Designing a small helical binder against a RelE/ParE family toxin

The residue to notice on this target is a phenylalanine. It lies on a strand, beside a strand tyrosine, with charged residues of both signs close by. A binder here has to cover greasy aromatic rings and satisfy those charges too.

The target is a type II toxin-antitoxin system RelE/ParE family toxin from Cyanophyceae. The binder is a 79-residue minibinder. Everything below is computed: the complexes are predicted structures, and the verdicts on binding come from scoring those interfaces, not from an experiment.

Target sequence: MFRINSSNKFKRSYKELLKRYYKGEKAKKVFQDCIAQIVKNLSSNPFLPNSFAEGWPGSLSKSEEWEFRKYYFDMPNLRGAAGQGRLMYLVDRTQNVIELAWIYTHSEFPKRPPDKNLKQLLAELMESQQEEENLSESNDDEEESISSNDR

Starting binder sequence: MTLEELKEEYNKLDSDSRYYLLKLKQFYAKNKHSPDFFKNLKKFEEKYGDYVDLGKDEKKKEVFAQIEKNALKEVDEAD

This is the structural model for those sequences.
Amino acid sequence: MFRINSSNKFKRSYKELLKRYYKGEKAKKVFQDCIAQIVKNLSSNPFLPNSFAEGWPGSLSKSEEWEFRKYYFDMPNLRGAAGQGRLMYLVDRTQNVIELAWIYTHSEFPKRPPDKNLKQLLAELMESQQEEENLSESNDDEEESISSNDR
Amino acid sequence: MTLEELKEEYNKLDSDSRYYLLKLKQFYAKNKHSPDFFKNLKKFEEKYGDYVDLGKDEKKKEVFAQIEKNALKEVDEAD
């Protein structure tokens, strides 16, 4: 299982789609359940058939640890460009972490968000997760030292 | 083009193109015996056509054509 982290940009883009396309509590719930199921499925397998490796923005290149990916899905009860949903995320195979980066439709971006915005966002997410991993590794090292005494 | 060469060319395509071709293959597998095949094909093109712009890229057109042909051949052989 991959741990799911939601970036602030993902949360804002998610709320924007919800507000823009879904009126009433029932319609909002359908969209919320749809995205929740997608996220659950990605946590079990971030390499699902409807997902693909995505080209890194500008001069930002992937590290050996991170992969930039895009997952395609149908927006509930929408047709045309607004029905063509996309979810961008980063995968860290070493720490088994998924960073949710941006959710949008073809109506917001025919191809994808601008490379400048993606570069800044992805760099921030990888830096923020590296900080969290450093704190966790410190704790894990301490805990593993204790556990190694049992071996 | 061999299957291995075609797989390599598919993996060089952008994500939108790869997604479209995945859906096209699934469409043919699902609709192989449907009396509504051409009606459903029109709906498929309406839903997924915007994912792809082949433009004047002759290599991309060739890759798309071969993948479509292979998907149809697989459907026929399954019958």

The phenylalanine is F52 and the tyrosine is Y72. Around them are the target's basic K70 and R86, its acidic E54 and D74, and a loop containing P49 and N50. In the starting design, the binder's helix 2 supplies S15, D16, R18 and Y19, while helix 3 supplies K47 and Y51. Each mutant below carries two substitutions and is compared with the best design so far.

1. What is the expected binding outcome of L22Q + Y51V, one substitution on helix 2 and one on helix 3? Result: probably unchanged binding, so the starting design stays the best design so far. The binder's L22 only grazes P49, N50 and F52, whereas Q22 hydrogen-bonds to N50 and to the backbone of P49. Y51 packs on the target's Y72 and Q84, and V51 makes only light contacts with Q84, R86 and H106. The new polar contacts may offset the lost aromatic surface.

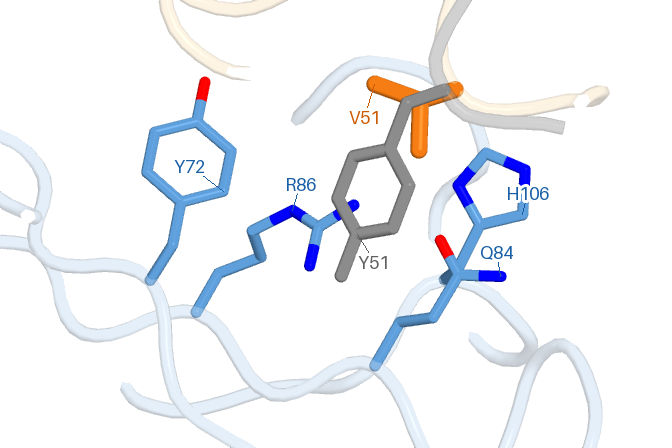
The old side chain is gray, the new one orange and the target blue in this view of Y51V near target residues Y72, Q84, R86 and H106. Here and below, any dashes link polar atoms that lie close in one sampled model; the discussion ignores those that don't recur across predictions.

2. How would L22F + E46D change the interaction with the target? Result: it likely wouldn't change it, by prediction, and the starting design is kept. F22, on helix 2, packs on P49 and F52, where L22 made only light contact. On helix 3, neither E46 nor D46 has a steady target contact, and both are acidic. The larger ring finds more to touch, yet that isn't expected to help, and the contacts don't say why.

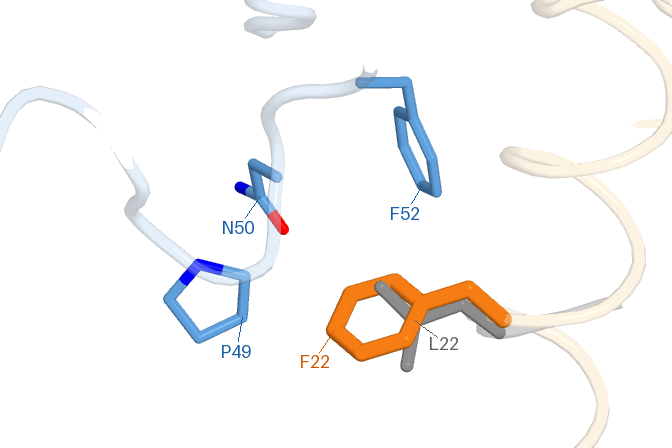
L22F is shown with target residues P49, N50 and F52.

3. Imagine a version of this binder that differs from the best design so far only by S15A + L22T, both on helix 2. How would its affinity for the target compare? Result: lower predicted affinity than the reference, so it isn't carried forward. The side chain of S15 hydrogen-bonds to E54 and to the backbone of A53. Alanine has no hydroxyl and loses both bonds, though A15 still packs on Y72 and its backbone bonds there. T22 just grazes F52. The lost hydroxyl is a likely contributor, but the two substitutions aren't separated.

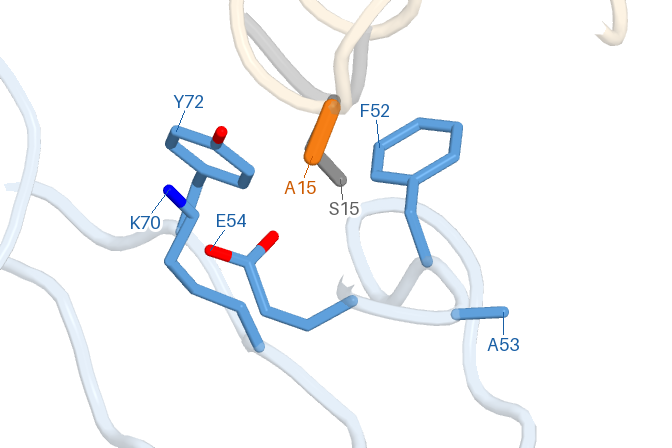
S15A is shown with target residues F52, A53, E54, K70 and Y72.

4. Is binding better after R18Y + Y51R, or not? Result: not; it's predicted to be much worse, and the starting design remains the reference. On helix 2, R18 packs on F52 and its side chain hydrogen-bonds to the backbone of A53. On helix 3, Y51 packs on Y72 and Q84. The model can't place either replacement reliably, so there are no new contacts to read. One plausible problem is that R51 brings positive charge towards the target's own R86.

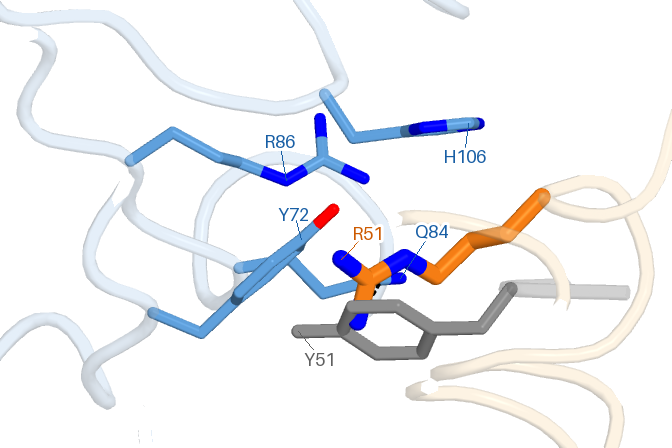
Y51R is shown with target residues Y72, Q84, R86 and H106.

5. Is D16Q + K23Q, on helix 2, likely to strengthen binding? Result: no, the prediction is that it weakens it, and the starting design is kept. D16 forms salt bridges with K70 and R86, and its side chain also hydrogen-bonds to Y72. Q16 keeps only a backbone hydrogen bond to Y72. Residue 23 makes slight contact with N50 before and after. Glutamine is neutral, so losing the charge pairing is the likelier cause, though K23Q came along with it.

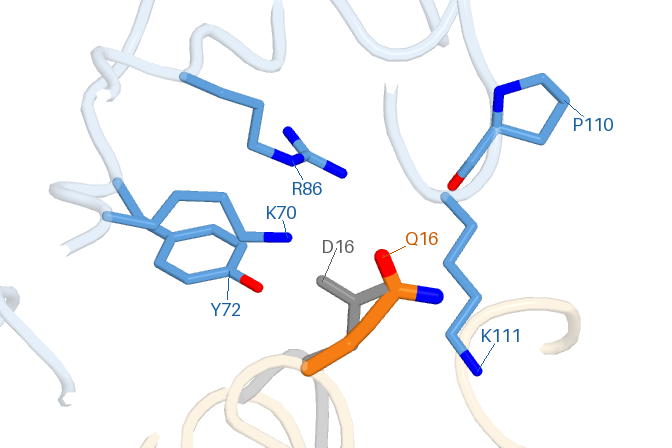
D16Q is shown with target residues K70, Y72, R86, P110 and K111.

6. Classify the effect of R18S + Y19M, neighbors on helix 2, on binding to the target as increased, decreased, or unchanged. Result: decreased, with a large predicted loss, so the reference doesn't move. R18 packs on F52 and bonds to the backbone of A53, while Y19 packs on N50, F52 and Y72. Neither new side chain settles into a dependable position. Serine is much smaller than arginine, and methionine has no aromatic ring, so poorer cover over F52 is a reasonable guess.

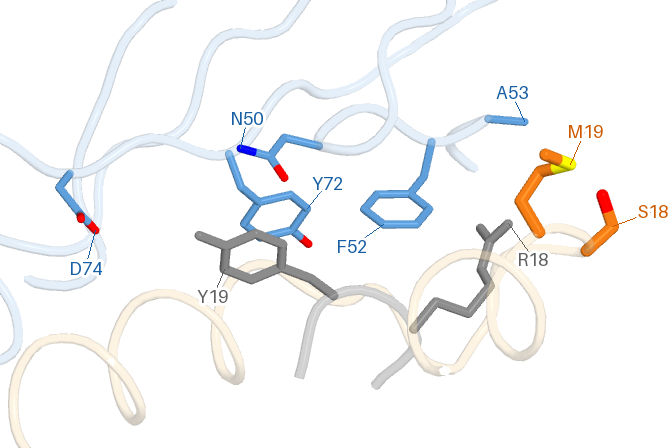
Y19M and R18S are laid onto the earlier design's pose, with target residues N50, F52, A53, Y72 and D74.

7. What is the expected binding outcome of Y19T + K47N? Result: probably diminished binding, by a wide margin, and the starting design stays in front. Y19 is the helix 2 ring that packs on N50, F52 and Y72. K47, on helix 3, forms a salt bridge with D74 and a backbone hydrogen bond to Q84. The modelled positions of T19 and N47 can't be trusted. Threonine gives up the ring and asparagine gives up the positive charge; either loss could matter here.

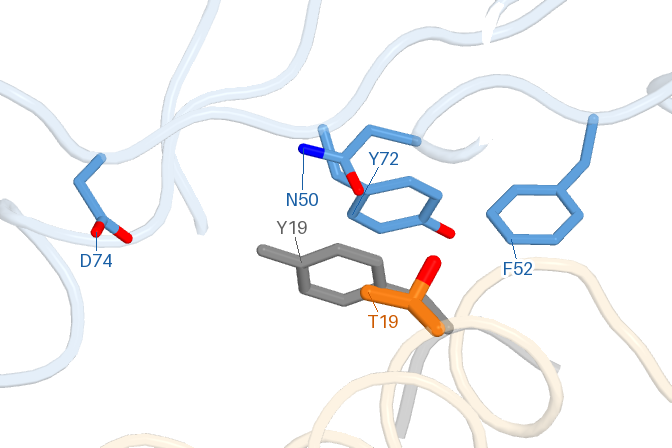
Y19T is laid onto the earlier design's pose, with target residues N50, F52, Y72 and D74.

8. How would R18Y + K47N change the interaction with the target? Result: it would weaken it greatly, according to the prediction, and the starting design is retained. Both substitutions have appeared before with other partners. R18 leaves its place against F52, and K47 leaves its salt bridge with D74. Again the new side chains have no reliable placement. Both changes remove a positive charge, and at 47 that charge has a clear acidic partner, but the pair can't be split.

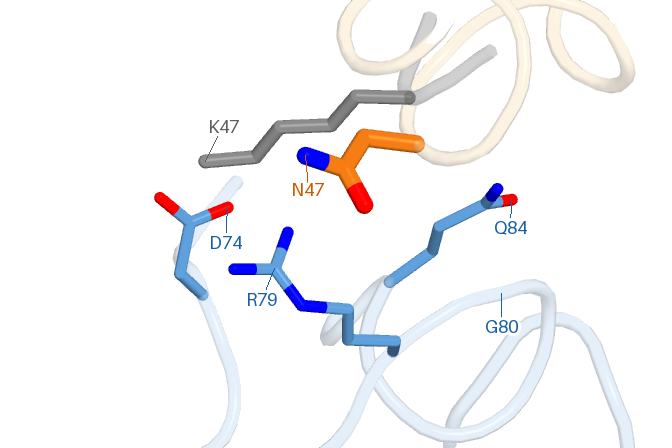
K47N is shown with target residues D74, R79, G80 and Q84.

9. Imagine a version of this binder that differs from the best design so far only by Y19F + L22Y, both on helix 2. How would its affinity for the target compare? Result: higher predicted affinity than the reference, so this mutant becomes the best design so far. F19 keeps the packing of Y19 on N50, F52 and Y72. Y22 packs on F52, where L22 made light contact. S15 also gains hydrogen bonds to K70 and Y72, and Y51 packs on R86. Extra aromatic contact with F52 may help, although L22F added some without a predicted gain.

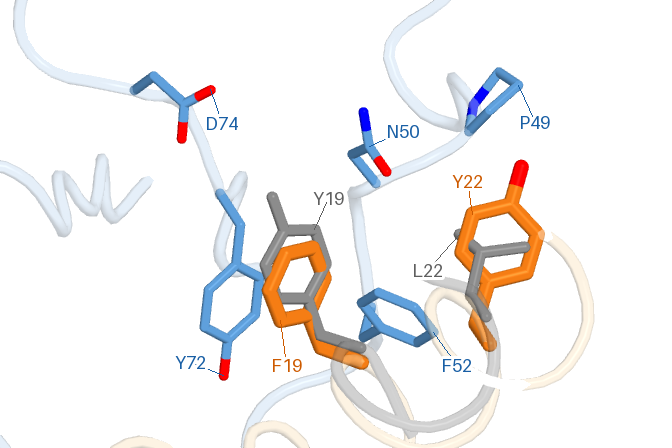
Y19F and L22Y are shown with target residues P49, N50, F52, Y72 and D74.

10. Is binding better after S15Y + D50Y, or not? Result: not; a much worse outcome is predicted, and the mutant from trial 9 is kept. S15, on helix 2, now hydrogen-bonds to E54, K70 and Y72 and packs on Y72. D50, on helix 3, lightly touches Q84 and H106. No dependable position emerges for either tyrosine. Tyrosine is far bulkier than serine, so crowding at 15 is a fair suspicion, but D50Y could also contribute.

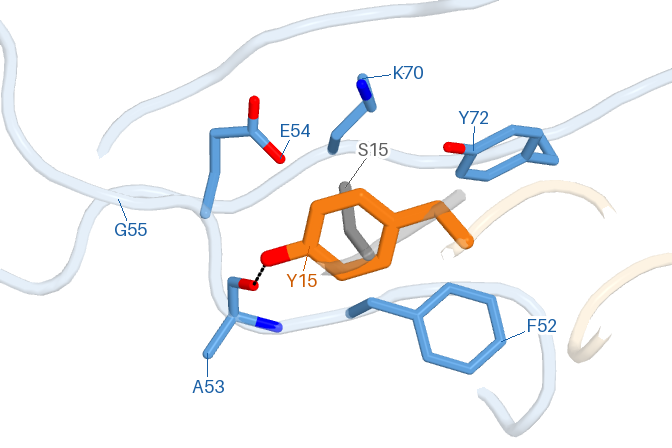
S15Y is shown with target residues F52, A53, E54, G55, K70 and Y72.

11. Is D16E + K47F likely to strengthen binding? Result: no, it probably weakens it, with a large predicted drop, and the trial 9 mutant stays the reference. On helix 2, D16 pairs with K70 and R86 and bonds to Y72. On helix 3, K47 pairs with D74. The model is unsure where E16 and F47 go. Phenylalanine can't replace lysine's charge opposite D74, which is a likely part of the loss. Glutamate keeps its charge, so any harm from D16E would need another cause.

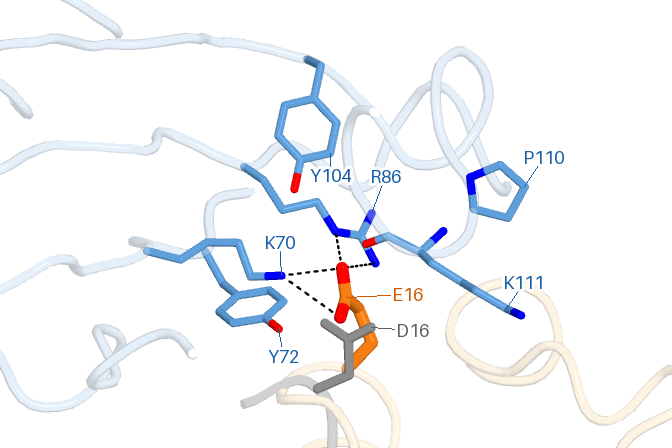
D16E is shown with target residues K70, Y72, R86, Y104, P110 and K111.

12. Classify the effect of Y10A + Y51M on binding to the target as increased, decreased, or unchanged. Result: unchanged, as far as the prediction can tell, so the trial 9 mutant is still the one to beat. Y10, on helix 1, only brushes F52, and A10 has no steady contact. On helix 3, Y51 packs on Y72, Q84 and R86, while M51 touches Q84 and R86 lightly. Elsewhere, Y22 gains packing on P49 and N50, but D16 loses its salt bridge with R86. These gains and losses may roughly cancel.

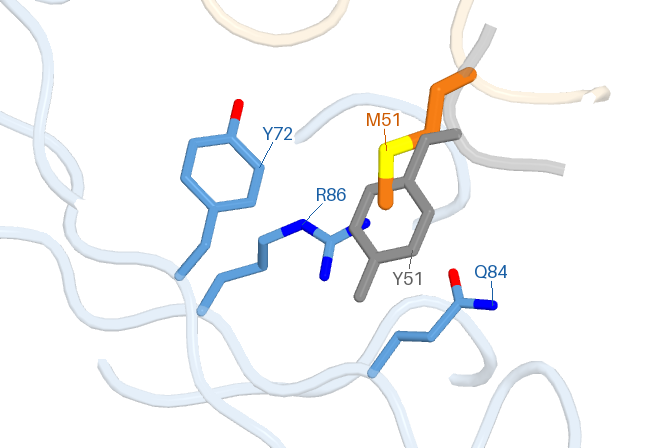
Y51M is shown with target residues Y72, Q84 and R86.

13. What is the expected binding outcome of D16Y + F19G, both on helix 2? Result: probably diminished binding, and severely, so nothing is carried forward. D16 holds K70 and R86 through salt bridges and bonds to Y72, while F19 packs on N50, F52 and Y72. Neither Y16 nor G19 can be positioned with any certainty. The mutant gives up an acidic group facing two basic residues and a ring facing two aromatic ones, and both are plausible sources of the loss.

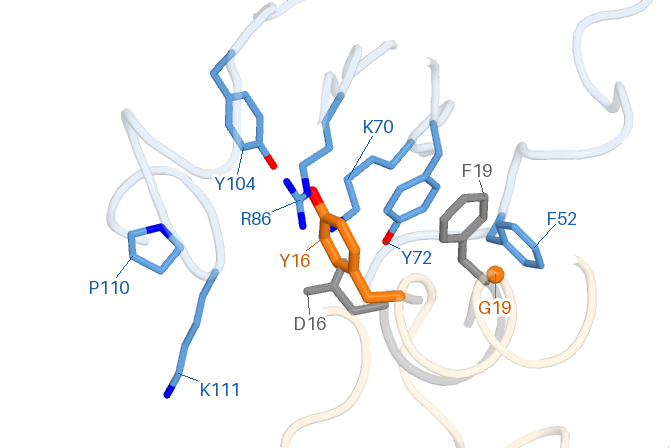
D16Y and F19G are laid onto the earlier design's pose, with target residues F52, K70, Y72, R86, Y104, P110 and K111.

14. How would K59D + E68M, both on helix 4, change the interaction with the target? Result: it would strengthen it, by prediction, and this mutant becomes the best design so far. Neither position has a steady target contact before or after. Elsewhere, Y22 gains packing on P49 and N50, and K47 packs on Q84, while D16 loses its salt bridge with R86 and F19 its packing on N50. Much the same shift came with Y10A + Y51M and no predicted gain, so the contacts don't explain this one.

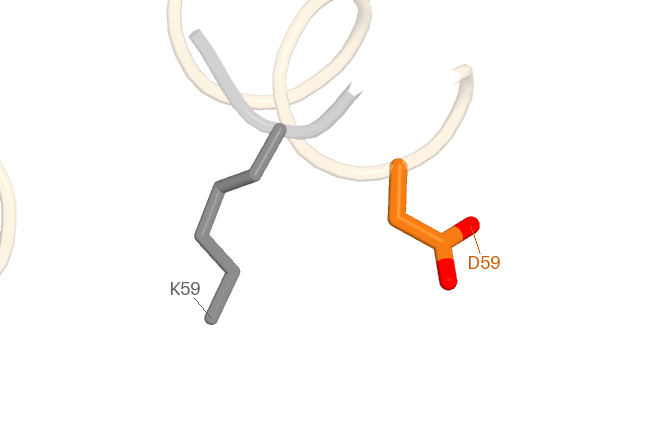
K59D is shown at a position with no target residue close enough to be drawn.

15. Imagine a version of this binder that differs from the best design so far only by F27L + N70Q. How would its affinity for the target compare? Result: higher predicted affinity than the reference, so it takes over as the best design so far. F27 is on helix 2 and N70 on helix 4, and neither has a steady target contact in either form. Both replacements are conservative: one greasy side chain for another, one amide for another. No interface contact accounts for the gain.

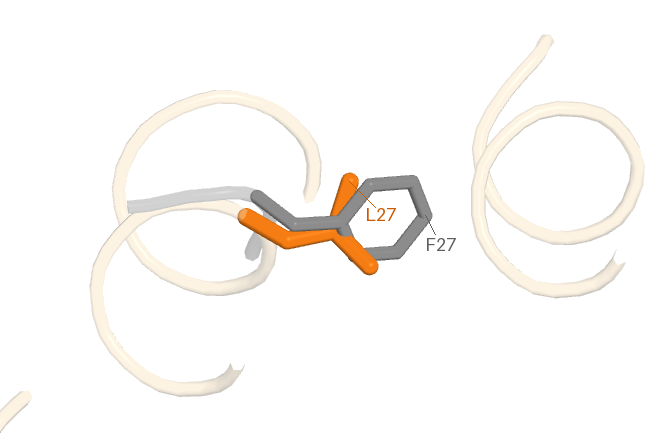
F27L is shown at a position with no target residue close enough to be drawn.

16. Is binding better after F19Y + A65R, or not? Result: not better; the prediction is unchanged, and the trial 15 mutant is kept. On helix 2, F19 and Y19 both pack on F52 and Y72. On helix 4, neither A65 nor R65 has a steady target contact. The simplest reading is that position 19 needs the aromatic ring, and the tyrosine hydroxyl adds little.

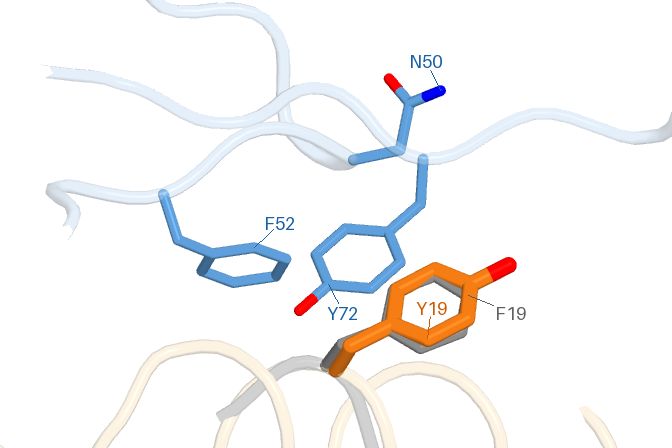
F19Y is shown with target residues N50, F52 and Y72.

17. Is D16E + Y22N, on helix 2, likely to strengthen binding? Result: no, it probably weakens it, with a large predicted loss, and the trial 15 mutant remains the best design so far. E16 keeps the salt bridge with K70 and the hydrogen bonds to Y72, but now sits near the target's E54, a like charge. Y22 packs on P49, N50 and F52, while N22 only grazes F52. Repulsion at 16 and lost packing at 22 may both contribute.

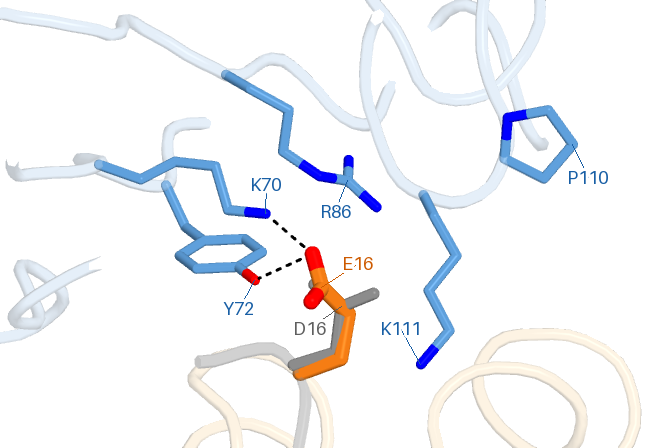
D16E is shown with target residues K70, Y72, R86, P110 and K111.

The overall best is the mutant from trial 15. It carries Y19F, L22Y, F27L, K59D, E68M and N70Q, and is predicted to bind far better than the starting design.

Final binder sequence: MTLEELKEEYNKLDSDSRFYLYKLKQLYAKNKHSPDFFKNLKKFEEKYGDYVDLGKDEDKKEVFAQIMKQALKEVDEAD

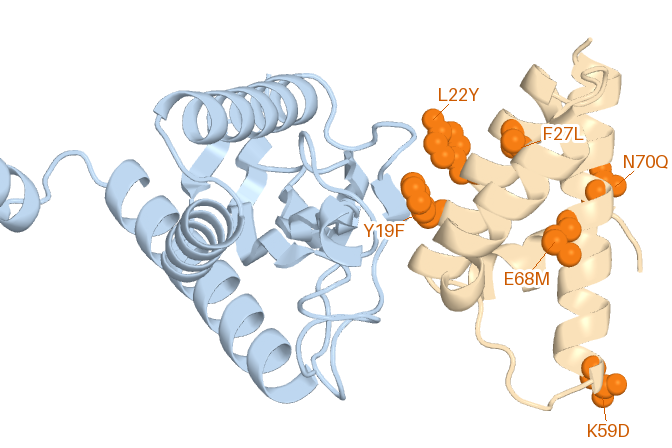
The whole final complex is shown with the target in pale blue, the binder in pale orange, and the side chains that differ from the start as orange spheres.

What does this target want from a binder? The predictions favor a helix 2 that covers F52 and Y72 while answering the charges beside them. Position 19 wants an aromatic ring: phenylalanine and tyrosine rank alike, while every mutant with methionine, threonine or glycine there falls far behind. Position 22 is subtler. Tyrosine is in the best design and packs on P49, N50 and F52, but glutamine and phenylalanine merely matched leucine, so contact alone doesn't settle it.

Position 16 favors aspartate, which pairs with K70. Glutamine loses that charge, and glutamate, though still acidic, appears only in much weaker mutants. Position 15 favors a small side chain with a hydroxyl, since both the alanine and tyrosine mutants fall back. Position 18 favors arginine against F52; serine and tyrosine appear only in large losses.

On helix 3, position 47 favors lysine opposite D74, and neither asparagine nor phenylalanine supplies that charge. Position 51 is more forgiving: valine and methionine hold level, though arginine near R86 looks risky. D50, which bonds to H106 in the final model, is best not swapped for a bulky tyrosine.

Most of these losses came from paired substitutions, so each lesson is a lean, not a proof. The gains seen with changes away from the interface, at 27, 59, 68 and 70, are worth keeping, but they offer no contact rule to copy. What the predictions most favor avoiding is a lost ring at 19, a lost positive charge at 47, and any replacement of the aspartate at 16.